User: A histidine beside a glutamate, in a loop next to a stretch of strands, marks this site on a PaaI family thioesterase from Actinomycetes. How does a nanobody meet it?

Target: MSGFIDHIGIDGSGEHQTLRTDERHRNASGGVQGGVIATLMDTAMGRAVSEGLDEGRVAMTLQLSISYLNRAEVGDVLTGIGRVRKRSKEITFVDADVVNQDGVEVAHGTATFTSTQPR

Starting nanobody: QVQLVESGGGLVQAGGSLRLSCAASGFTIRKSLAYWYRQAPGKEREWVAAILIKGPRTRYADSVKGRFTISRDNAKNTVYLQMNSLKPEDTAVYYCNVIRVGRNEPAQDYWGQGTQVTVSA

The two are predicted to dock like this:
Amino acid sequence: MSGFIDHIGIDGSGEHQTLRTDERHRNASGGVQGGVIATLMDTAMGRAVSEGLDEGRVAMTLQLSISYLNRAEVGDVLTGIGRVRKRSKEITFVDADVVNQDGVEVAHGTATFTSTQPR
Amino acid sequence: QVQLVESGGGLVQAGGSLRLSCAASGFTIRKSLAYWYRQAPGKEREWVAAILIKGPRTRYADSVKGRFTISRDNAKNTVYLQMNSLKPEDTAVYYCNVIRVGRNEPAQDYWGQGTQVTVSA
């Protein structure tokens, strides 16, 4: 769907977005770069928000806060799981988990989203 | 073949307790994340609680924190929701959601049929 999402390698074809991590995602310390995990999380949250929007509206991130809880290793398969906490008229509150193939919680995040019509 | 069955719902007076069960068959919950959701009539489904695979990692919606406890028993292949100090606003159909993760298969989402919880004033 997005050039950046496709470039990173996030697969959105299933029920939840996944990423098979490889050398493109390696940080300086040898683990998975935190920005990659943030991208997966934001995308998972956006998908959760979008599933409840009227046709023609798009979700936009206003604020994202992430706690990195456990190290992800290159070669891990990461899954982003977004959940709407509350929808108000203008703001949607969302949280998400990123977990690895063994169900270890790599990160947890909270966010606020708004919606708009495409320009 | 694969099935989640919720049970334990019913009618209870405010201040009371119920324990919901979500029994899985056709797959093991050992490698699964588990969630409880609820949906009141005329409202959107809302998340209630989550339990992750490893460690005692649970999270709760603010509206139930301190009153509800999610747990799992891998030997019984079952997820539980203990609901204490129930309030009329807890009235809803409660759904179990289990997500399997893995290295070589896509994440798979399973839902139960729901169990009704009714809390009278």

Advisor: Every structure and binding outcome here is computed, not measured. Numbering is sequential along each chain, not an antibody scheme. The nanobody's CDR3 lies by the target's His16 and Glu15, its CDR2 by Glu105, and its framework against Arg83.

User: What does histidine in place of the nanobody's Asp109 do?

Advisor: Asp109 hydrogen-bonds to the target's His16, close to the like-charged Glu15. The swap is predicted to be deleterious. Histidine bonds to Glu15 instead, and the nanobody's Ala107 loses touch with His16. Bonding to His16 may matter more than relieving the repulsion.

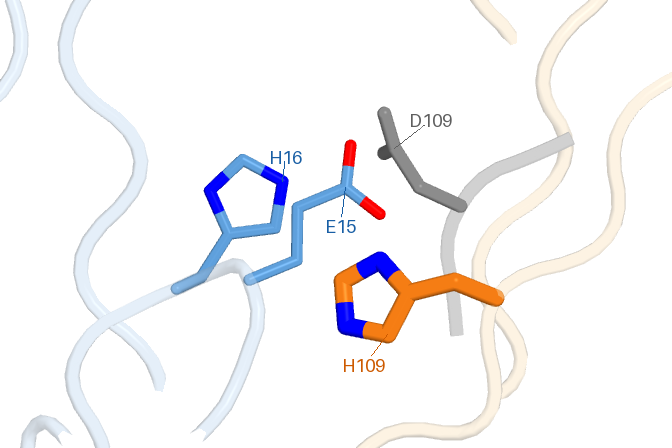
Histidine (orange) in place of Asp109 (gray), with the target's Glu15 and His16 (blue). In every panel, a dashed line is a polar contact in that particular model; the text counts only contacts that most of the models share.

User: And glutamine in place of Ile99, with aspartate in place of Val101?

Advisor: Ile99 rests against the target's His16 and Ile81, and Val101 against its Gln101. This mutant is predicted to be strongly deleterious, with no reliable docking. Losing two hydrophobic contacts is a plausible cause.

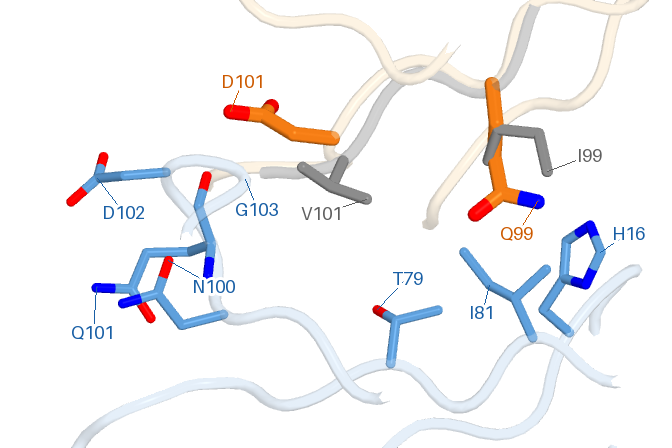
Gln99 and Asp101, laid onto the earlier pose, near the target's His16, Ile81 and Gln101.

User: What about tyrosine in place of Ile99, with aspartate in place of Gly102?

Advisor: Ile99 has those same partners, while Gly102 grazes the target's Val77 and Gln101. The prediction is strongly deleterious, and the binding arrangement becomes uncertain. The ring may not fit, or the loop may need glycine's flexibility.

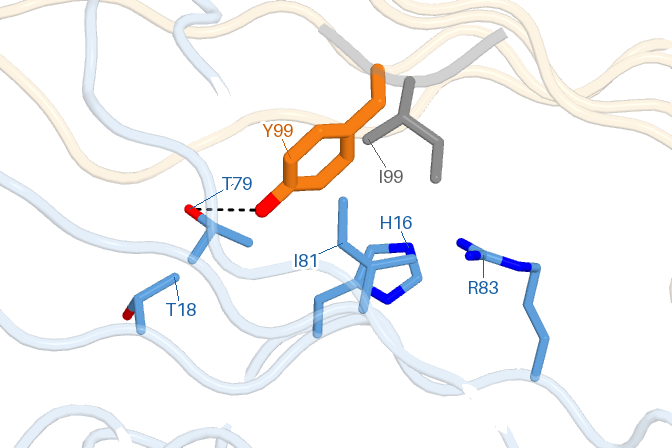
Tyrosine in place of Ile99, near the target's His16 and Ile81.

User: Tyrosine in place of Asn104?

Advisor: Asn104 only brushes the target's Arg20. The swap is predicted to be neutral. Tyrosine makes equally little contact, suggesting a peripheral position.

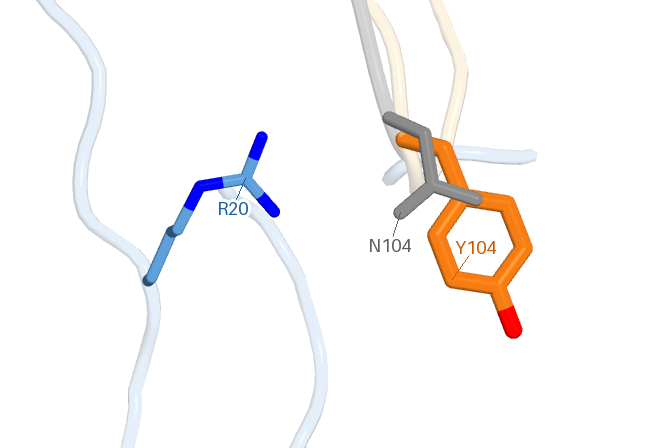
Tyrosine in place of Asn104, beside the target's Arg20.

User: Proline in place of Ala107?

Advisor: Alanine touches the target's His16. Proline is predicted to be beneficial, and this mutant becomes the running best. Its ring reaches Thr18 and Thr79 as well, probably covering more surface while stiffening CDR3.

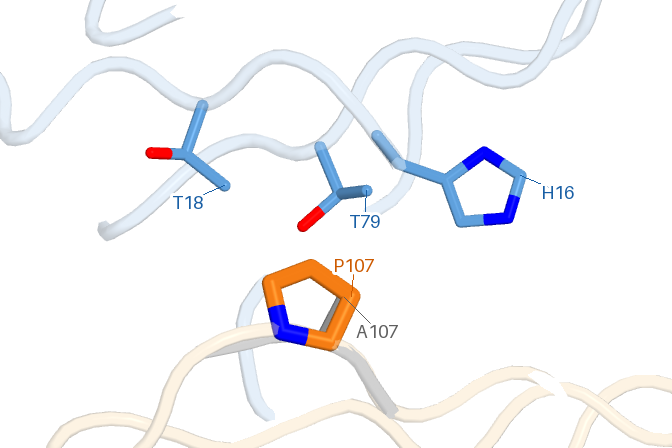
Proline in place of Ala107, with the target's His16, Thr18 and Thr79.

User: How about arginine in place of Lys31, with phenylalanine in place of Tyr35?

Advisor: In CDR1, Lys31 has no steady partner, and Tyr35 leans on the target's Arg83. The pair is predicted to be neutral, so neither is kept. Arginine skims the target's Asp102, and phenylalanine preserves the ring's contact.

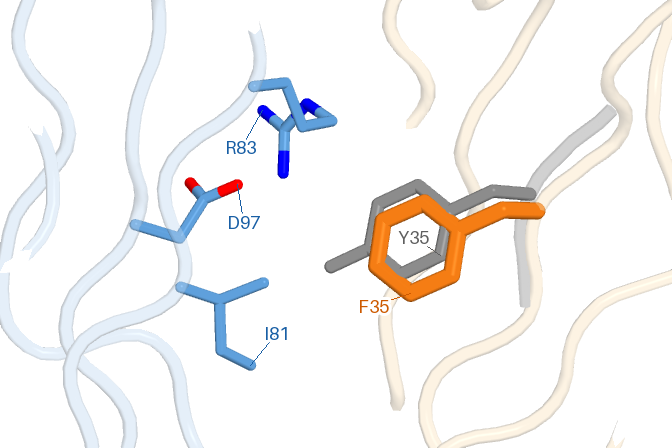
Phenylalanine in place of Tyr35, with the target's Ile81, Arg83 and Asp97.

User: Serine in place of Leu52, with tyrosine in place of Arg103?

Advisor: Leu52 lies against the target's Glu105. Arg103 touches the target's Gln101 and hydrogen-bonds to Gly75's backbone and, through its own backbone, to the like-charged Arg20. Together the swaps are predicted to be deleterious. Serine hardly reaches Glu105, tyrosine adds Val77 but drops the Gly75 bond, and salt bridges rearrange elsewhere. Thinner CDR2 packing may be responsible.

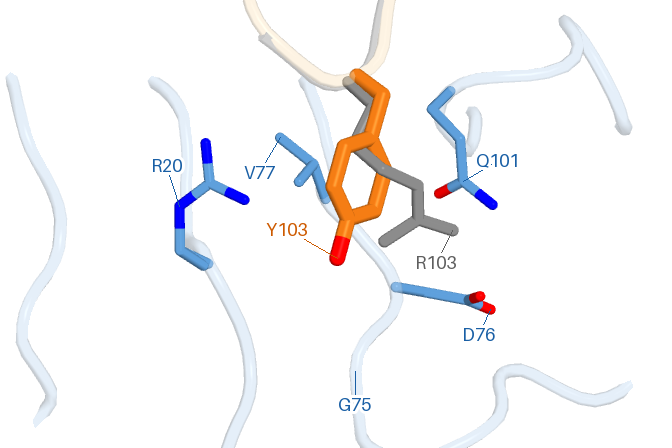
Tyrosine in place of Arg103, near the target's Arg20, Gly75, Val77 and Gln101.

User: And phenylalanine in place of Leu52, with glycine in place of Lys54?

Advisor: Leu52 contacts the target's Glu105, and Lys54 its Val104. Predicted to be beneficial, this mutant takes over as the running best. Phenylalanine spans Asp97, Val99 and Glu105, while glycine nearly lets go of Val104. The nanobody's Lys31 gains a salt bridge to Asp102, and its Tyr35 trades Arg83 for a hydrogen bond to Asp97. Broader packing is a likely reason, though neither swap is isolated.

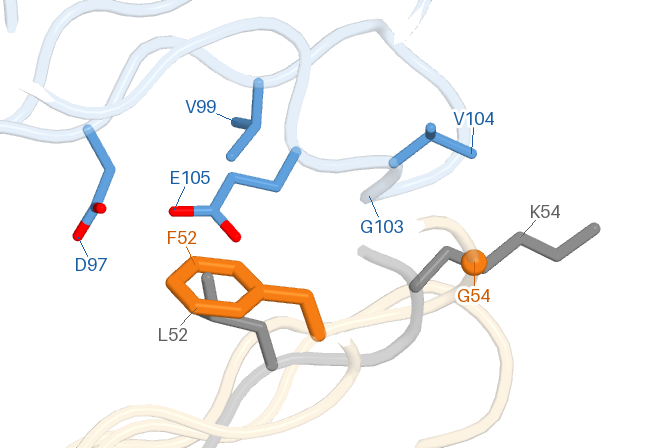
Phe52 and Gly54 in place of leucine and lysine, with the target's Asp97, Val99, Val104 and Glu105.

User: Tryptophan in place of Asp109?

Advisor: Aspartate still bonds to the target's His16, near Glu15. The predicted effect is deleterious. Tryptophan presses against both but loses the bond, so bulk seems a poor substitute.

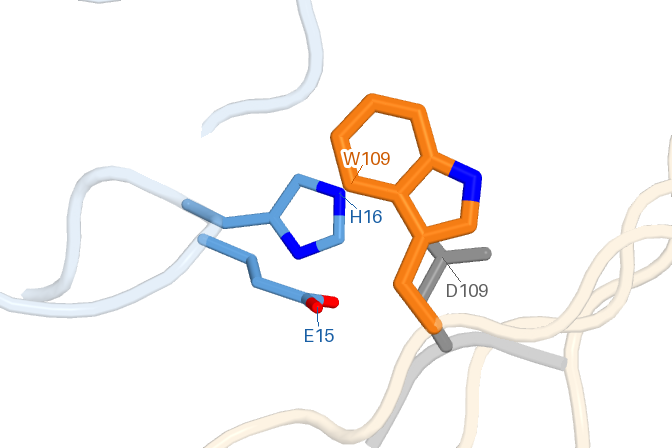
Tryptophan in place of Asp109, beside the target's Glu15 and His16.

User: What of tryptophan in place of Phe52, with glycine in place of Pro56?

Advisor: Phe52 covers the target's Asp97, Val99 and Glu105, and Pro56 meets its Leu69. This pair is predicted to be strongly deleterious. The Val99 and Leu69 contacts go, as do the nanobody's Tyr35 bond to Asp97 and Arg59 salt bridge to Glu105. An oversized ring or a slacker loop could explain it.

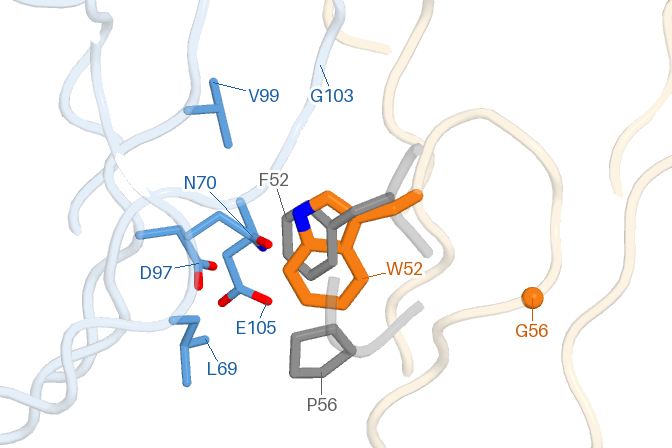
Trp52 and Gly56 in place of phenylalanine and proline, near the target's Leu69, Asp97, Val99 and Glu105.

User: Aspartate in place of Tyr35, with threonine in place of Val101?

Advisor: Tyr35 sits on the target's Ile81 and bonds to Asp97, while Val101 touches its Gln101. The mutant comes out strongly deleterious in the predictions. Aspartate forms a salt bridge with Arg83, and threonine bonds to the backbone of Asn100 and Gln101. These polar gains apparently cannot repay the lost ring.

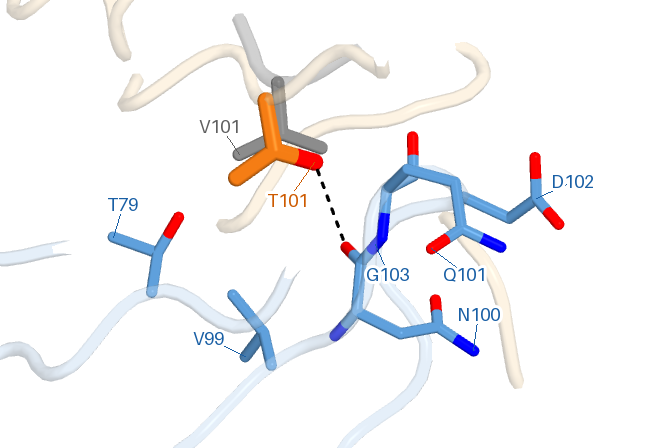
Threonine in place of Val101, with the target's Asn100 and Gln101.

User: Valine in place of Ile53, with methionine in place of Arg103?

Advisor: Ile53 packs and pairs backbones with the target's Gly103, and Arg103 engages Arg20, Gly75 and Gln101. A neutral result is predicted, leaving the running best unchanged. Valine adds contact with Asp102, and methionine loses the Gly75 bond. Both keep their own backbone bonds, which may explain the tolerance.

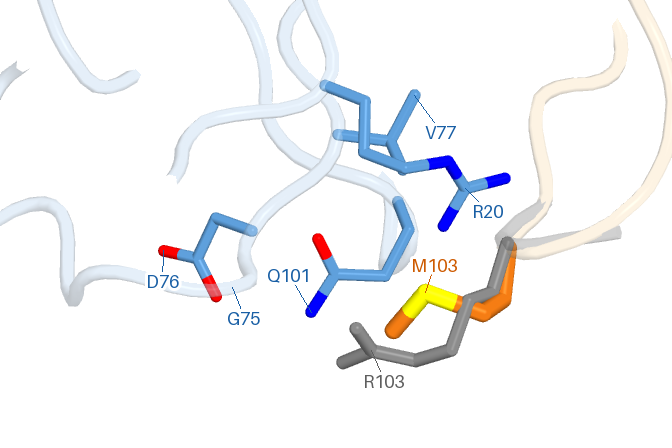
Methionine in place of Arg103, near the target's Arg20, Gly75 and Gln101.

User: Arginine in place of Tyr35, with isoleucine in place of Asn104?

Advisor: Tyr35 holds the target's Ile81 and Asp97, and Asn104 grazes Arg20. The combination is predicted to be strongly deleterious. Arginine scarcely meets Ile81, and the nanobody's Lys31 and Leu33 lose Asp102 and Val99, respectively. Isoleucine stays peripheral, so the missing ring is the likelier cause.

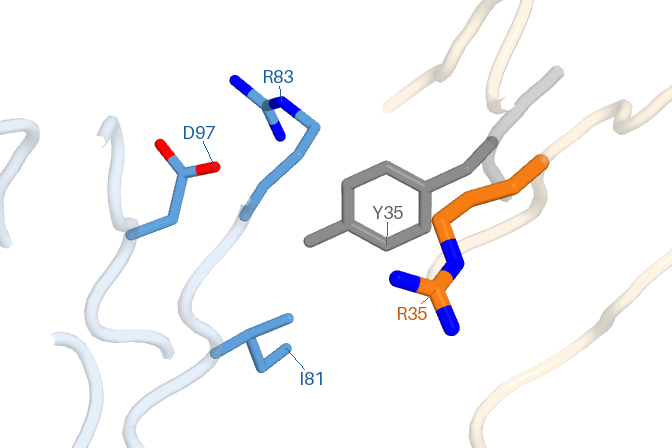
Arginine in place of Tyr35, with the target's Ile81, Arg83 and Asp97.

User: Alanine in place of Gly55, with tyrosine in place of Arg59?

Advisor: Gly55 skims the target's Asn70. Arg59 forms a salt bridge with Glu105 and bonds to His108. The swaps are predicted to be deleterious. Alanine's backbone bonds to Asn70, but tyrosine offers Glu105 an uncharged hydrogen bond and only packs against His108. The nanobody's Tyr35 also loses its Asp97 bond. Positive charge probably suits this spot better.

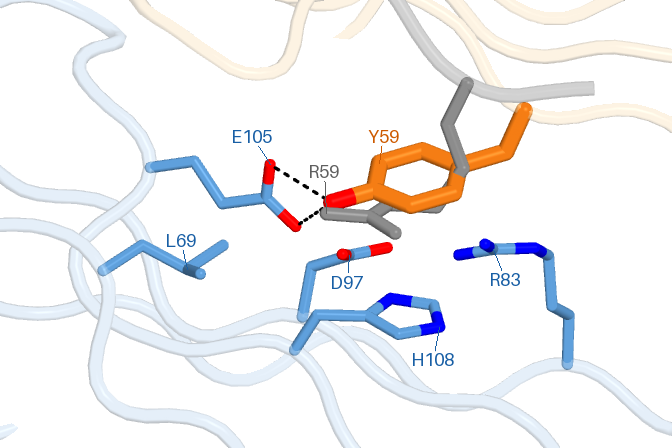
Tyrosine in place of Arg59, near the target's Glu105 and His108.

User: Serine in place of Arg57?

Advisor: Arg57 has no steady target contact in the running best. Serine is predicted to be neutral and is not kept. It bonds to the target's Glu105, seemingly adding little where the nanobody's Arg59 is already engaged.

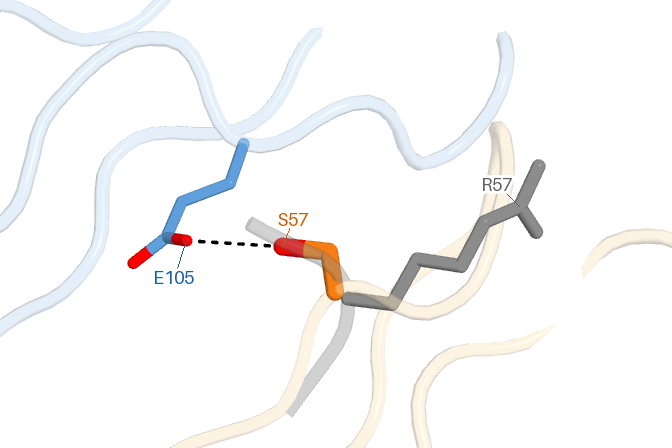
Serine in place of Arg57, beside the target's Glu105.

User: Valine in place of Leu33, with glutamate in place of Asp109?

Advisor: Leu33 touches the target's Ile81, Val99 and Gly103, and Asp109 bonds to His16. The pair is predicted to be beneficial and becomes the running best. Valine gives up Ile81, while glutamate keeps the His16 bond and adds packing there, still near Glu15. The nanobody's Ile53 gains Asp102. Glutamate's longer reach may help, but valine could also contribute.

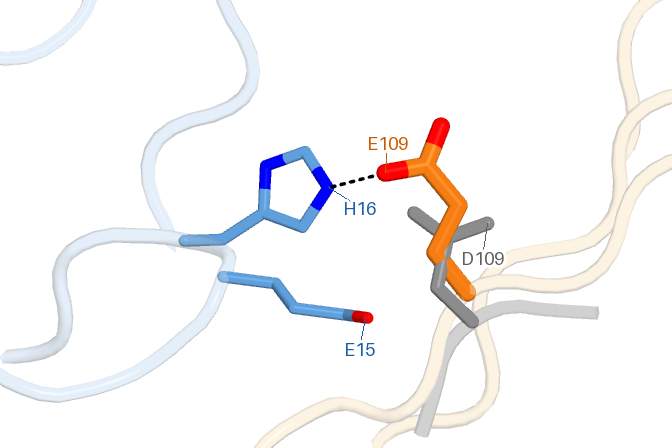
Glutamate in place of Asp109, with the target's Glu15 and His16.

User: Serine in place of Ile99?

Advisor: Ile99 spans the target's His16 and Ile81. This swap is predicted to be deleterious. Serine bonds to His16 but leaves Ile81, and the nanobody's Glu109 loses its own His16 bond. As the glutamine and tyrosine mutants hinted, an aliphatic side chain seems to fit best.

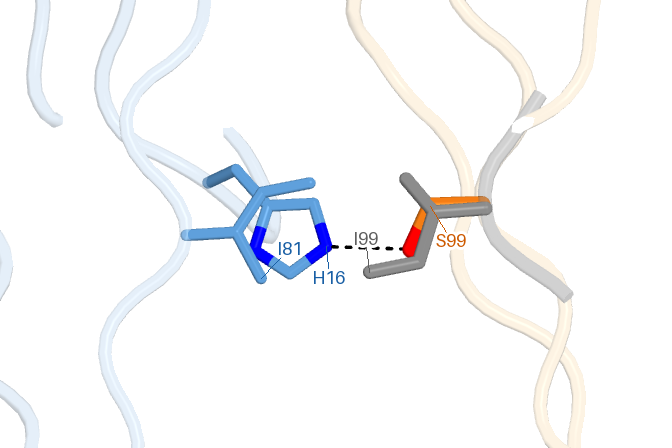
Serine in place of Ile99, with the target's His16 and Ile81.

User: Which design is best overall?

Advisor: The one carrying Val33, Phe52, Gly54, Pro107 and Glu109. It is predicted to bind far better than the start, with a confidently modelled interface.

Best design: QVQLVESGGGLVQAGGSLRLSCAASGFTIRKSVAYWYRQAPGKEREWVAAIFIGGPRTRYADSVKGRFTISRDNAKNTVYLQMNSLKPEDTAVYYCNVIRVGRNEPPQEYWGQGTQVTVSA

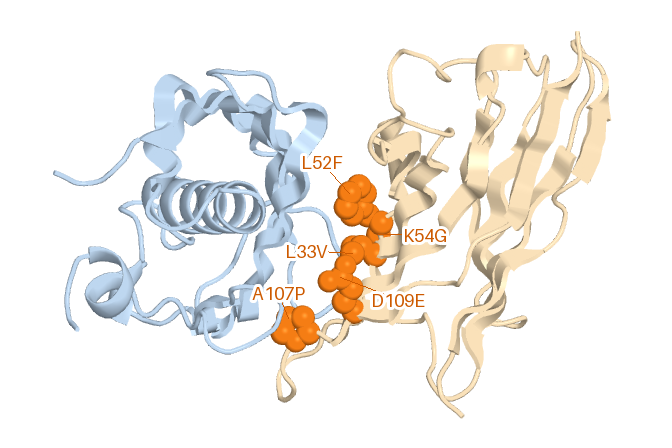
The final complex, target pale blue and nanobody pale orange, with side chains that differ from the start as orange spheres.

User: So what does this target want?

Advisor: Around its His16, the predictions favor isoleucine at nanobody position 99, proline at 107 and a hydrogen-bonding acid at 109, despite nearby Glu15. Across the target's Ile81, Asp97, Val99 and Glu105, they favor aromatic rings at nanobody positions 35 and 52, with arginine at 59 supplying a salt bridge. Nanobody positions 53 and 103 bond through their backbones and tolerate some change, as do the less engaged 57 and 104.

The predictions disfavor polar replacements at 99 and bulky rings at 109. From paired swaps, and so less certainly, they also disfavor charge at 35, serine or tryptophan at 52, and losing Pro56 or Arg59. Here, a new polar bond is seldom predicted to make up for lost packing.